The binder covers a mostly helical surface of a DUF2294 family protein, where a patch rich in alanine and valine is bordered by charged side chains and exposed loop residues. It is an 87-residue minibinder that meets this surface with its second and third helices.

Target sequence: MTSEFEIAPDPHAGRAQCISEDMAELYREQFGRTPGTTTTFFPSEDHVLVVLEDSMVPAERRAVQLGNARGVREARLAAQQACAEQFCGIVVAATGREVRAFTSAHDVQADVATEAFVLHPV

Starting binder sequence: SEVTLEQAEEILEAIEEEIEEFKDSEDERDKDLVELARILKDELIKAIDELNSSSDSDDSEDIEEEIRSIYKLLKQLLRKLRERRRR

The predicted pose of the binder on its target:
Amino acid sequence: MTSEFEIAPDPHAGRAQCISEDMAELYREQFGRTPGTTTTFFPSEDHVLVVLEDSMVPAERRAVQLGNARGVREARLAAQQACAEQFCGIVVAATGREVRAFTSAHDVQADVATEAFVLHPV
Amino acid sequence: SEVTLEQAEEILEAIEEEIEEFKDSEDERDKDLVELARILKDELIKAIDELNSSSDSDDSEDIEEEIRSIYKLLKQLLRKLRERRRR
């Protein structure tokens, strides 16, 4: 077994997979398109980071090409924040823990979005 | 679910109203959002025209998906513009 050795189980793997699936579906519902990839990390026991790539629809990409990257970024950020309860609800359902803080970002040139969560300590 | 012609007409009329309301704004964020609104409006009209001229069911499904995505973006943008108008 070369570069494909089995990795030791990640204690968050089941939660991370569930969060990624639910986040991708929420993006489809809100923006009309499932991201090309959705990956969830637990950088610590109290933090969750979701990275969504290839989530922009063709009309948004055309708007960026026409020079309106700022408008697209502002509109995406506003929509992400408007969905805060749904985003946080996904994390609460997967972890059983309350969310203390939620932030969003989107690099519209790279087509990478992030949803970041800080949980209340146990 | 599919976007009906009535829904498309309603959102286009609503977004045109907001574009007109902001036409004289000198706020850069308003200008950026209004320009996005114009682009998305034109994209929706174009997608509807393409759907009406399509006879291939595979092409029609792709175009309908595009229409749904633009419609959702316009709904979100409309909400944002209305919030900004009240400032």

In the starting design, binder helix 2 lays L33, L36, I39 and L40 across the nonpolar patch. At one end, binder E28 and D32 form salt bridges with target R70; at the other, binder E43 and E66 pair with target R62. Binder helix 3 also reaches the backbone of target E29 and Q30 through hydrogen bonds from its K72 and Q76.

All structures and changes in binding described here come from computation, not experiment. Each mutant is made from, and compared with, the parent, meaning the best design so far. Edits always refer to the binder.

The first mutant combines D32L and E66D, and the predicted effect is negative. Binder D32 loses its salt bridge to target R70 and its backbone hydrogen bond to target N68, and the binder adopts a different pose, with the leucine against target A75, R76 and A79. The shorter D66 still pairs with target R62, which suggests that position 32 drives the shift.

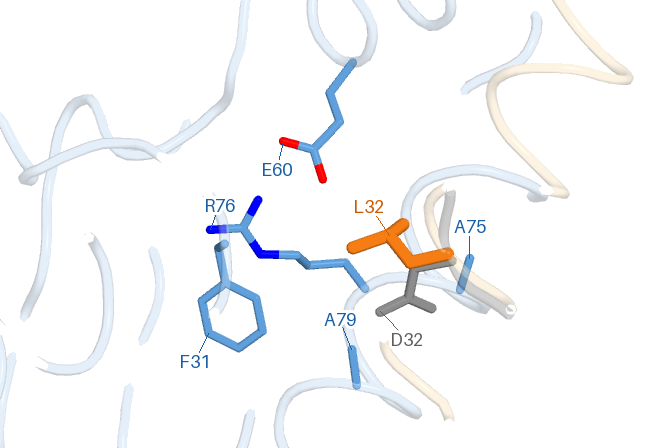
D32L near target F31, E60, A75, R76 and A79, with the old binder laid onto the new pose (old side chain gray, new orange, target residues blue). Here and below, any dashes link polar atoms that lie close in one sampled model; the text goes by what most predictions agree on, which may be fewer bonds.

With E35Y and I39E, the modelled interaction gets much weaker. In the parent, these helix 2 positions rest against target N68 and against target A63 and L66, respectively. The mutant cannot be placed reliably. A carboxylate facing nonpolar side chains is a plausible cause, since it would shed water without gaining a partner.

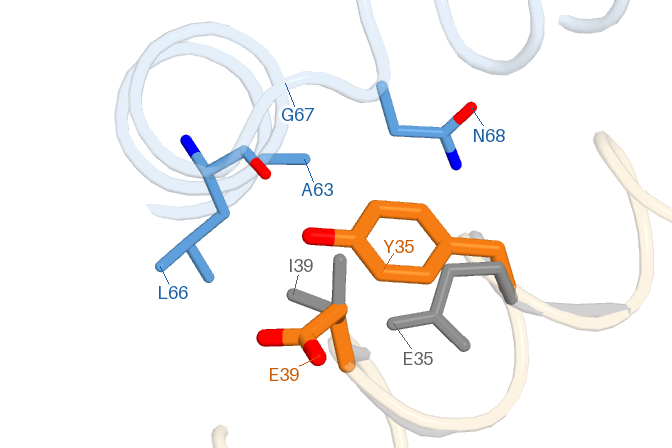
I39E and E35Y, laid onto the parent's pose, with target A63, L66, G67 and N68.

S69M with K72A leaves predicted binding essentially unchanged. The methionine keeps the serine's contacts with target G32 and V57 and extends to target R33 and P58, while the alanine gives up the hydrogen bond to the backbone of target E29. Gain and loss may cancel, and the parent is retained.

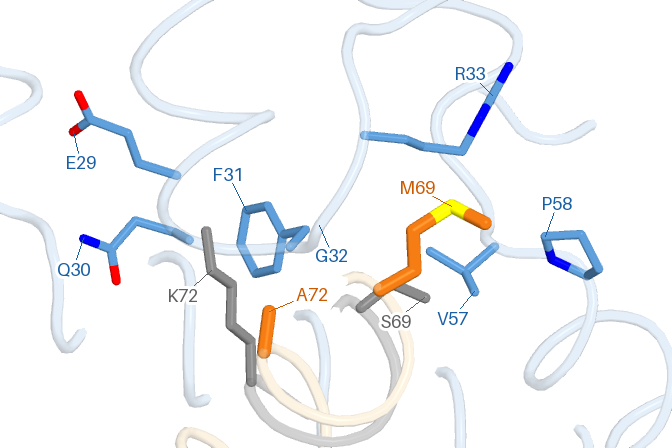
S69M and K72A beside target E29 to R33, V57 and P58.

The combination of D32E, L33I and E35G is computed to be strongly unfavorable. The longer acid at position 32 no longer forms a salt bridge with target R70 and lies near the like charge of target E74. Isoleucine fails to hold the leucine's contacts with target E74 and A75, and glycine, a poor helix former, only grazes target N68. The salt bridges of binder E28 and E66 also disappear.

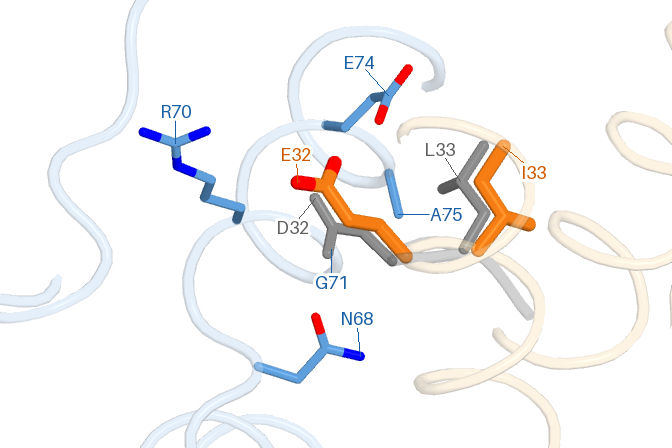
D32E and L33I with target N68, R70, G71, E74 and A75.

E43Y and K72R together have a large negative predicted effect. Tyrosine removes an acid that pairs with target R62, and arginine puts a bulkier group where lysine bonds to the backbone of target E29. No dependable binding arrangement emerges, so the lost charge pair is only a likely explanation.

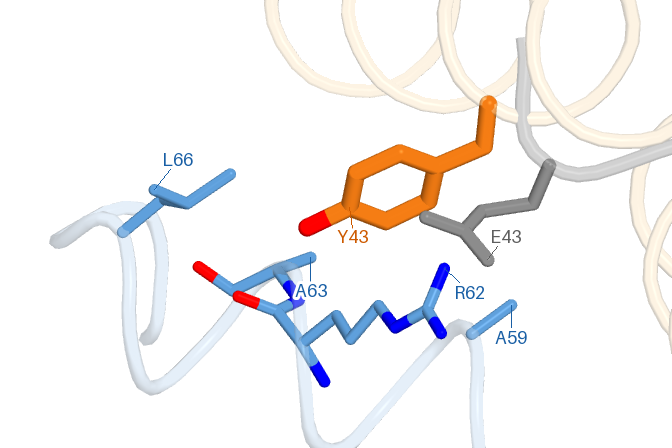
E43Y with target A59, R62, A63 and L66.

For E65D with I70H, both in helix 3, the computed result is unfavorable. The parent's isoleucine sits against target A59, whereas the more polar histidine only skims target V57 and A59, probably a poorer match for these nonpolar residues. Position 65 loses a marginal contact with target G32, and binder R68 comes near the like-charged target R28.

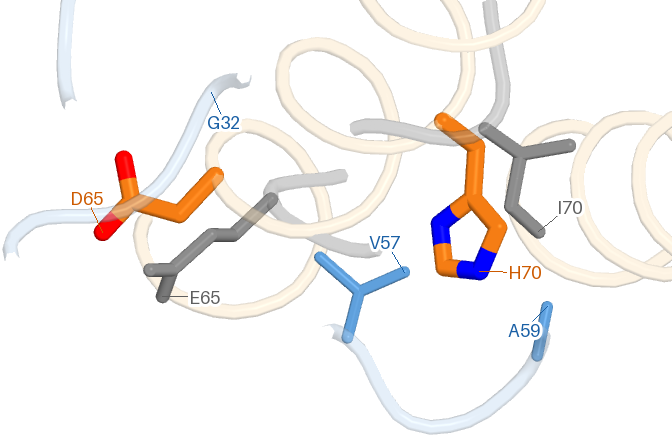
I70H and E65D with target G32, V57 and A59.

Pairing D32N with L36Y weakens the modelled interaction. Tyrosine broadens the leucine's contact with target V72 to include target A63, G71 and A75. Asparagine keeps the backbone bond to target N68, but neither it nor binder E28 now forms a salt bridge with target R70. These losses may outweigh the added packing, although the edits' effects cannot be separated.

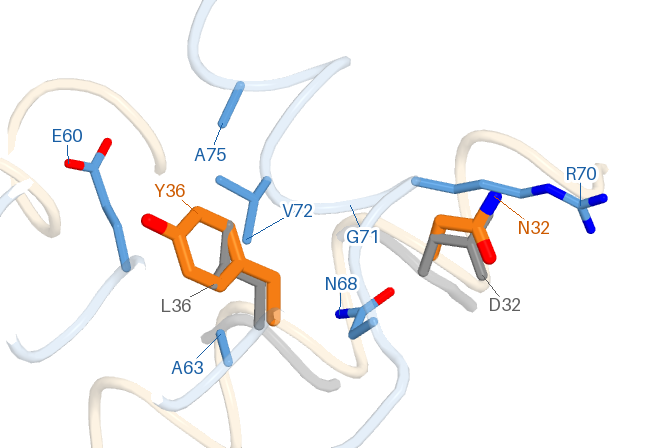
L36Y and D32N with target E60, A63, N68, R70, G71, V72 and A75.

The predicted effect of L33E, L36A and K72G is strongly negative. The edits remove the leucines that cover target V72, E74 and A75, along with the lysine that bonds to target E29. The binder's placement becomes uncertain; lost nonpolar bulk and a new acid facing target E74 could both contribute.

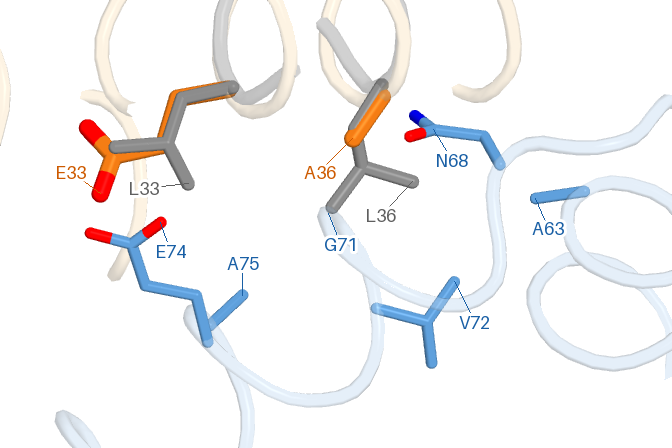
L36A and L33E, laid onto the parent's pose, with target A63, N68, G71, V72, E74 and A75.

With R29V and Q76H, the modelled interaction gets stronger. Histidine preserves the glutamine's hydrogen bond to the backbone of target Q30 and its contacts with target F31 and A79, and adds a further hydrogen bond to that same Q30. A ring that can both pack and bond appears to suit this partly polar site. Valine drops the arginine's contact with target E74, and its share in the gain is unknown. Both edits pass into the new parent.

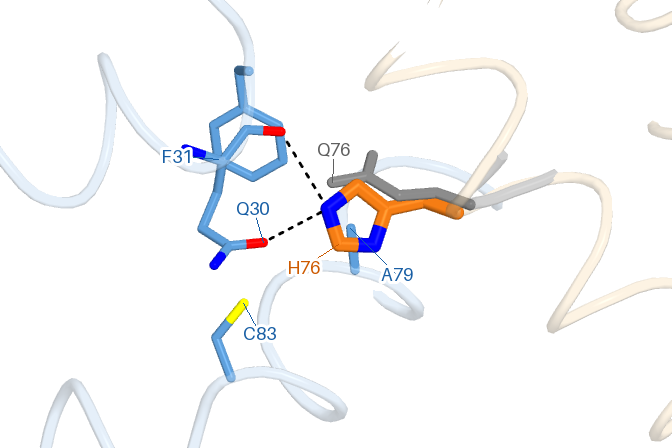
Q76H with target Q30, F31, A79 and C83.

D32P, E35L and L73I are computed to be highly unfavorable together. Most contacts persist: positions 32 and 35 still meet target N68, and isoleucine touches target F31 as well as E60. Proline, however, forfeits the salt bridge to target R70 and tends to strain a helix, which may cost more than the contacts reveal.

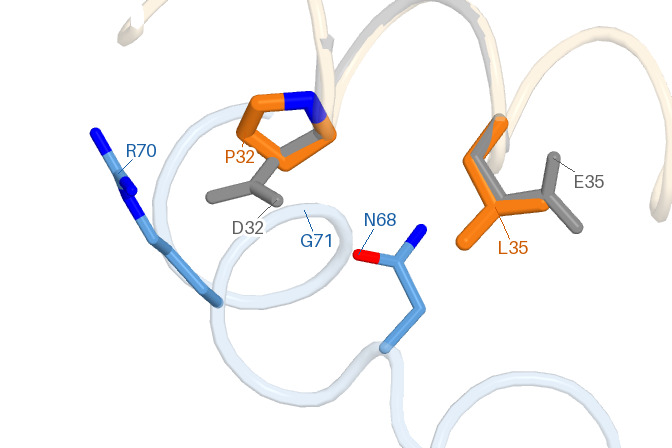
D32P and E35L with target N68, R70 and G71.

S69V with H76M makes the modelled interaction much weaker. Valine meets target G32 and V57 just as serine does. Methionine stays against target F31 and A79 but cannot reproduce the histidine's hydrogen bonds to target Q30, suggesting that packing alone is insufficient at position 76.

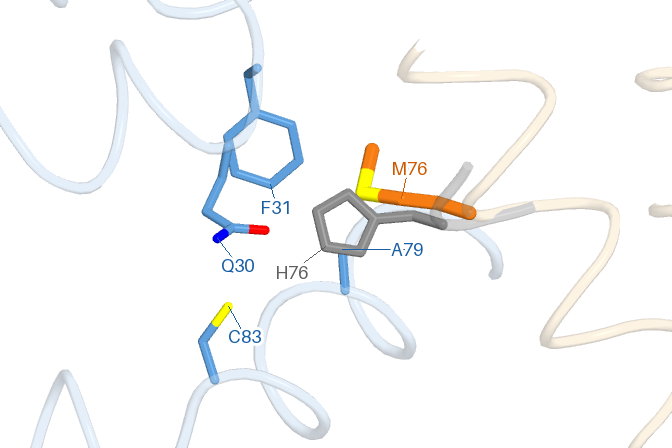
H76M with target Q30, F31, A79 and C83.

For L40Q, E43S and E65Y, the predicted effect is large and negative. Serine is short and uncharged, so the salt bridge to target R62 vanishes, and glutamine barely reaches target A59, which the leucine covers. The tyrosine's new contact with target P58 apparently does not compensate.

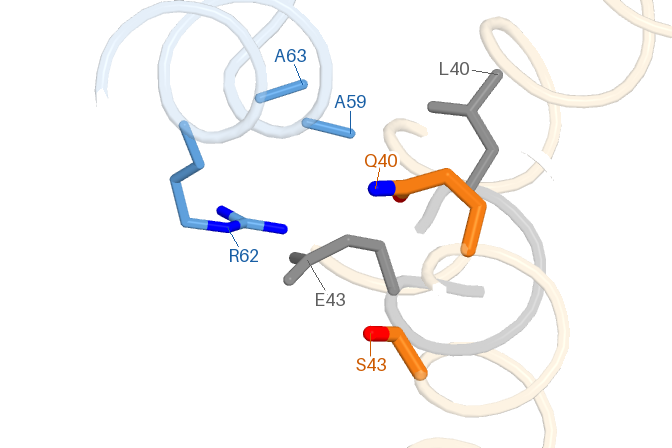
E43S and L40Q with target A59, R62 and A63.

The mutant carrying K46A and L77F is computed to be strongly unfavorable. Position 46 makes no lasting target contact with either side chain. Phenylalanine settles against target A75, which leucine only brushes, while binder L33 loses target E74 and A75 and binder E28 loses its salt bridge to target R70. The ring may gain its place by crowding helix 2.

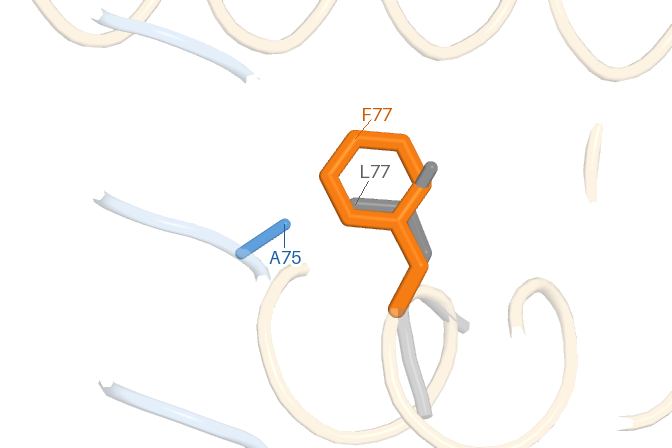
L77F beside target A75.

L36Y, S69A and K80E together have a positive predicted effect. Tyrosine again spreads from target V72 onto target A63, G71 and A75, small residues that leave room for a ring. Alanine keeps target V57 but loses target G32, and glutamate meets target A78 as lysine does. Broader packing is a plausible source of the gain, but the same tyrosine is computed to be unfavorable alongside D32N, so its context seems to matter. All three edits are carried forward.

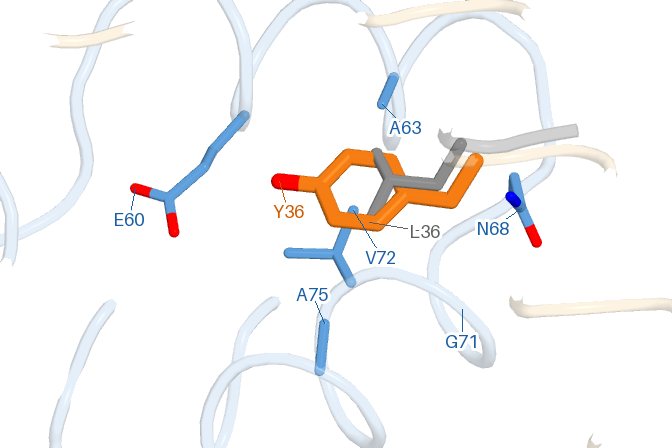
L36Y with target E60, A63, N68, G71, V72 and A75.

E28D, E35M and E80L are computed to be roughly neutral as a set. Position 28 gives up only a faint contact with target R70, while positions 35 and 80 remain against target N68 and A78. These contacts do not appear to require an acid. The parent stays as it is.

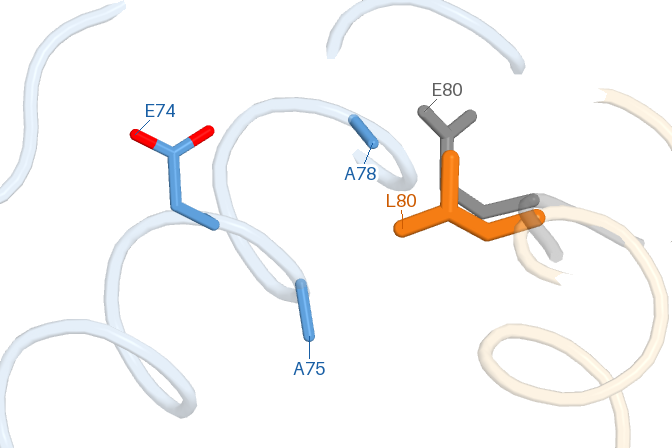
E80L with target E74, A75 and A78.

After L40H, E43K and L73A, the modelled interaction gets far weaker. Lysine reverses the charge facing target R62, alanine removes the bulk that meets target E60, and histidine brings a polar ring near target A59. Repulsion from the arginine is a reasonable inference, though the mutant has no trustworthy pose to confirm it.

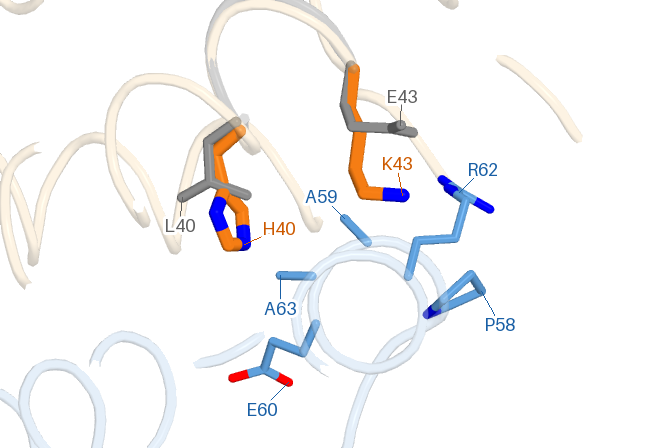
E43K and L40H, laid onto the parent's pose, with target P58, A59, E60, R62 and A63.

D30N, D32N and R79A produce no appreciable predicted change, and the parent is kept. Positions 30 and 79 have little or no target contact to lose. Asparagine at 32 retains the backbone bond to target N68 and trades the salt bridge with target R70 for a hydrogen bond to target E74, which may offset the missing charge.

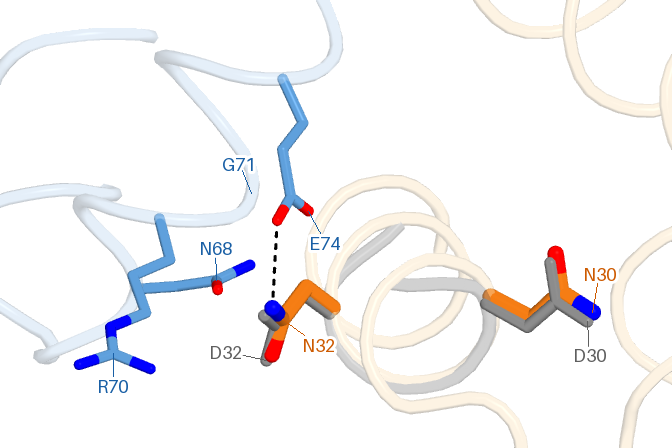
D32N and D30N with target N68, R70, G71 and E74.

The best design overall carries R29V, L36Y, S69A, Q76H and K80E. Its interface is modelled with confidence, and its predicted binding is far more favorable than that of the starting design.

Final binder sequence: SEVTLEQAEEILEAIEEEIEEFKDSEDEVDKDLVEYARILKDELIKAIDELNSSSDSDDSEDIEEEIRAIYKLLKHLLRELRERRRR

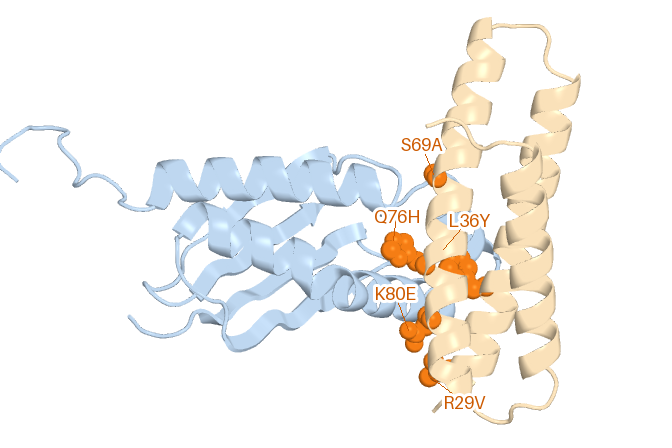
The final complex, with the target pale blue, the binder pale orange and the side chains that differ from the start as orange spheres.

Against this target, the predictions favor a nonpolar center held between polar anchors, although every mutant combines edits and individual roles remain inferred. The center consists of binder L33, Y36, I39 and I70, covering target A59, A63, L66, V72 and A75. At one edge, binder E43 and E66 pair with target R62, and every mutant that replaces E43 is computed to be much weaker. At the other, binder position 32 favors a short polar side chain near target N68 and R70: aspartate, or in some settings asparagine. At binder position 76, the favored residue is histidine, which bonds to target Q30 while resting against target F31 and A79.

Binder positions 35, 69 and 80 accept some variety. The predictions disfavor combinations that put polar or charged groups at binder positions 33, 39, 40 or 70, shrink positions 36 or 73 to alanine, place a bulky ring at 77, or introduce glycine or proline into helix 2.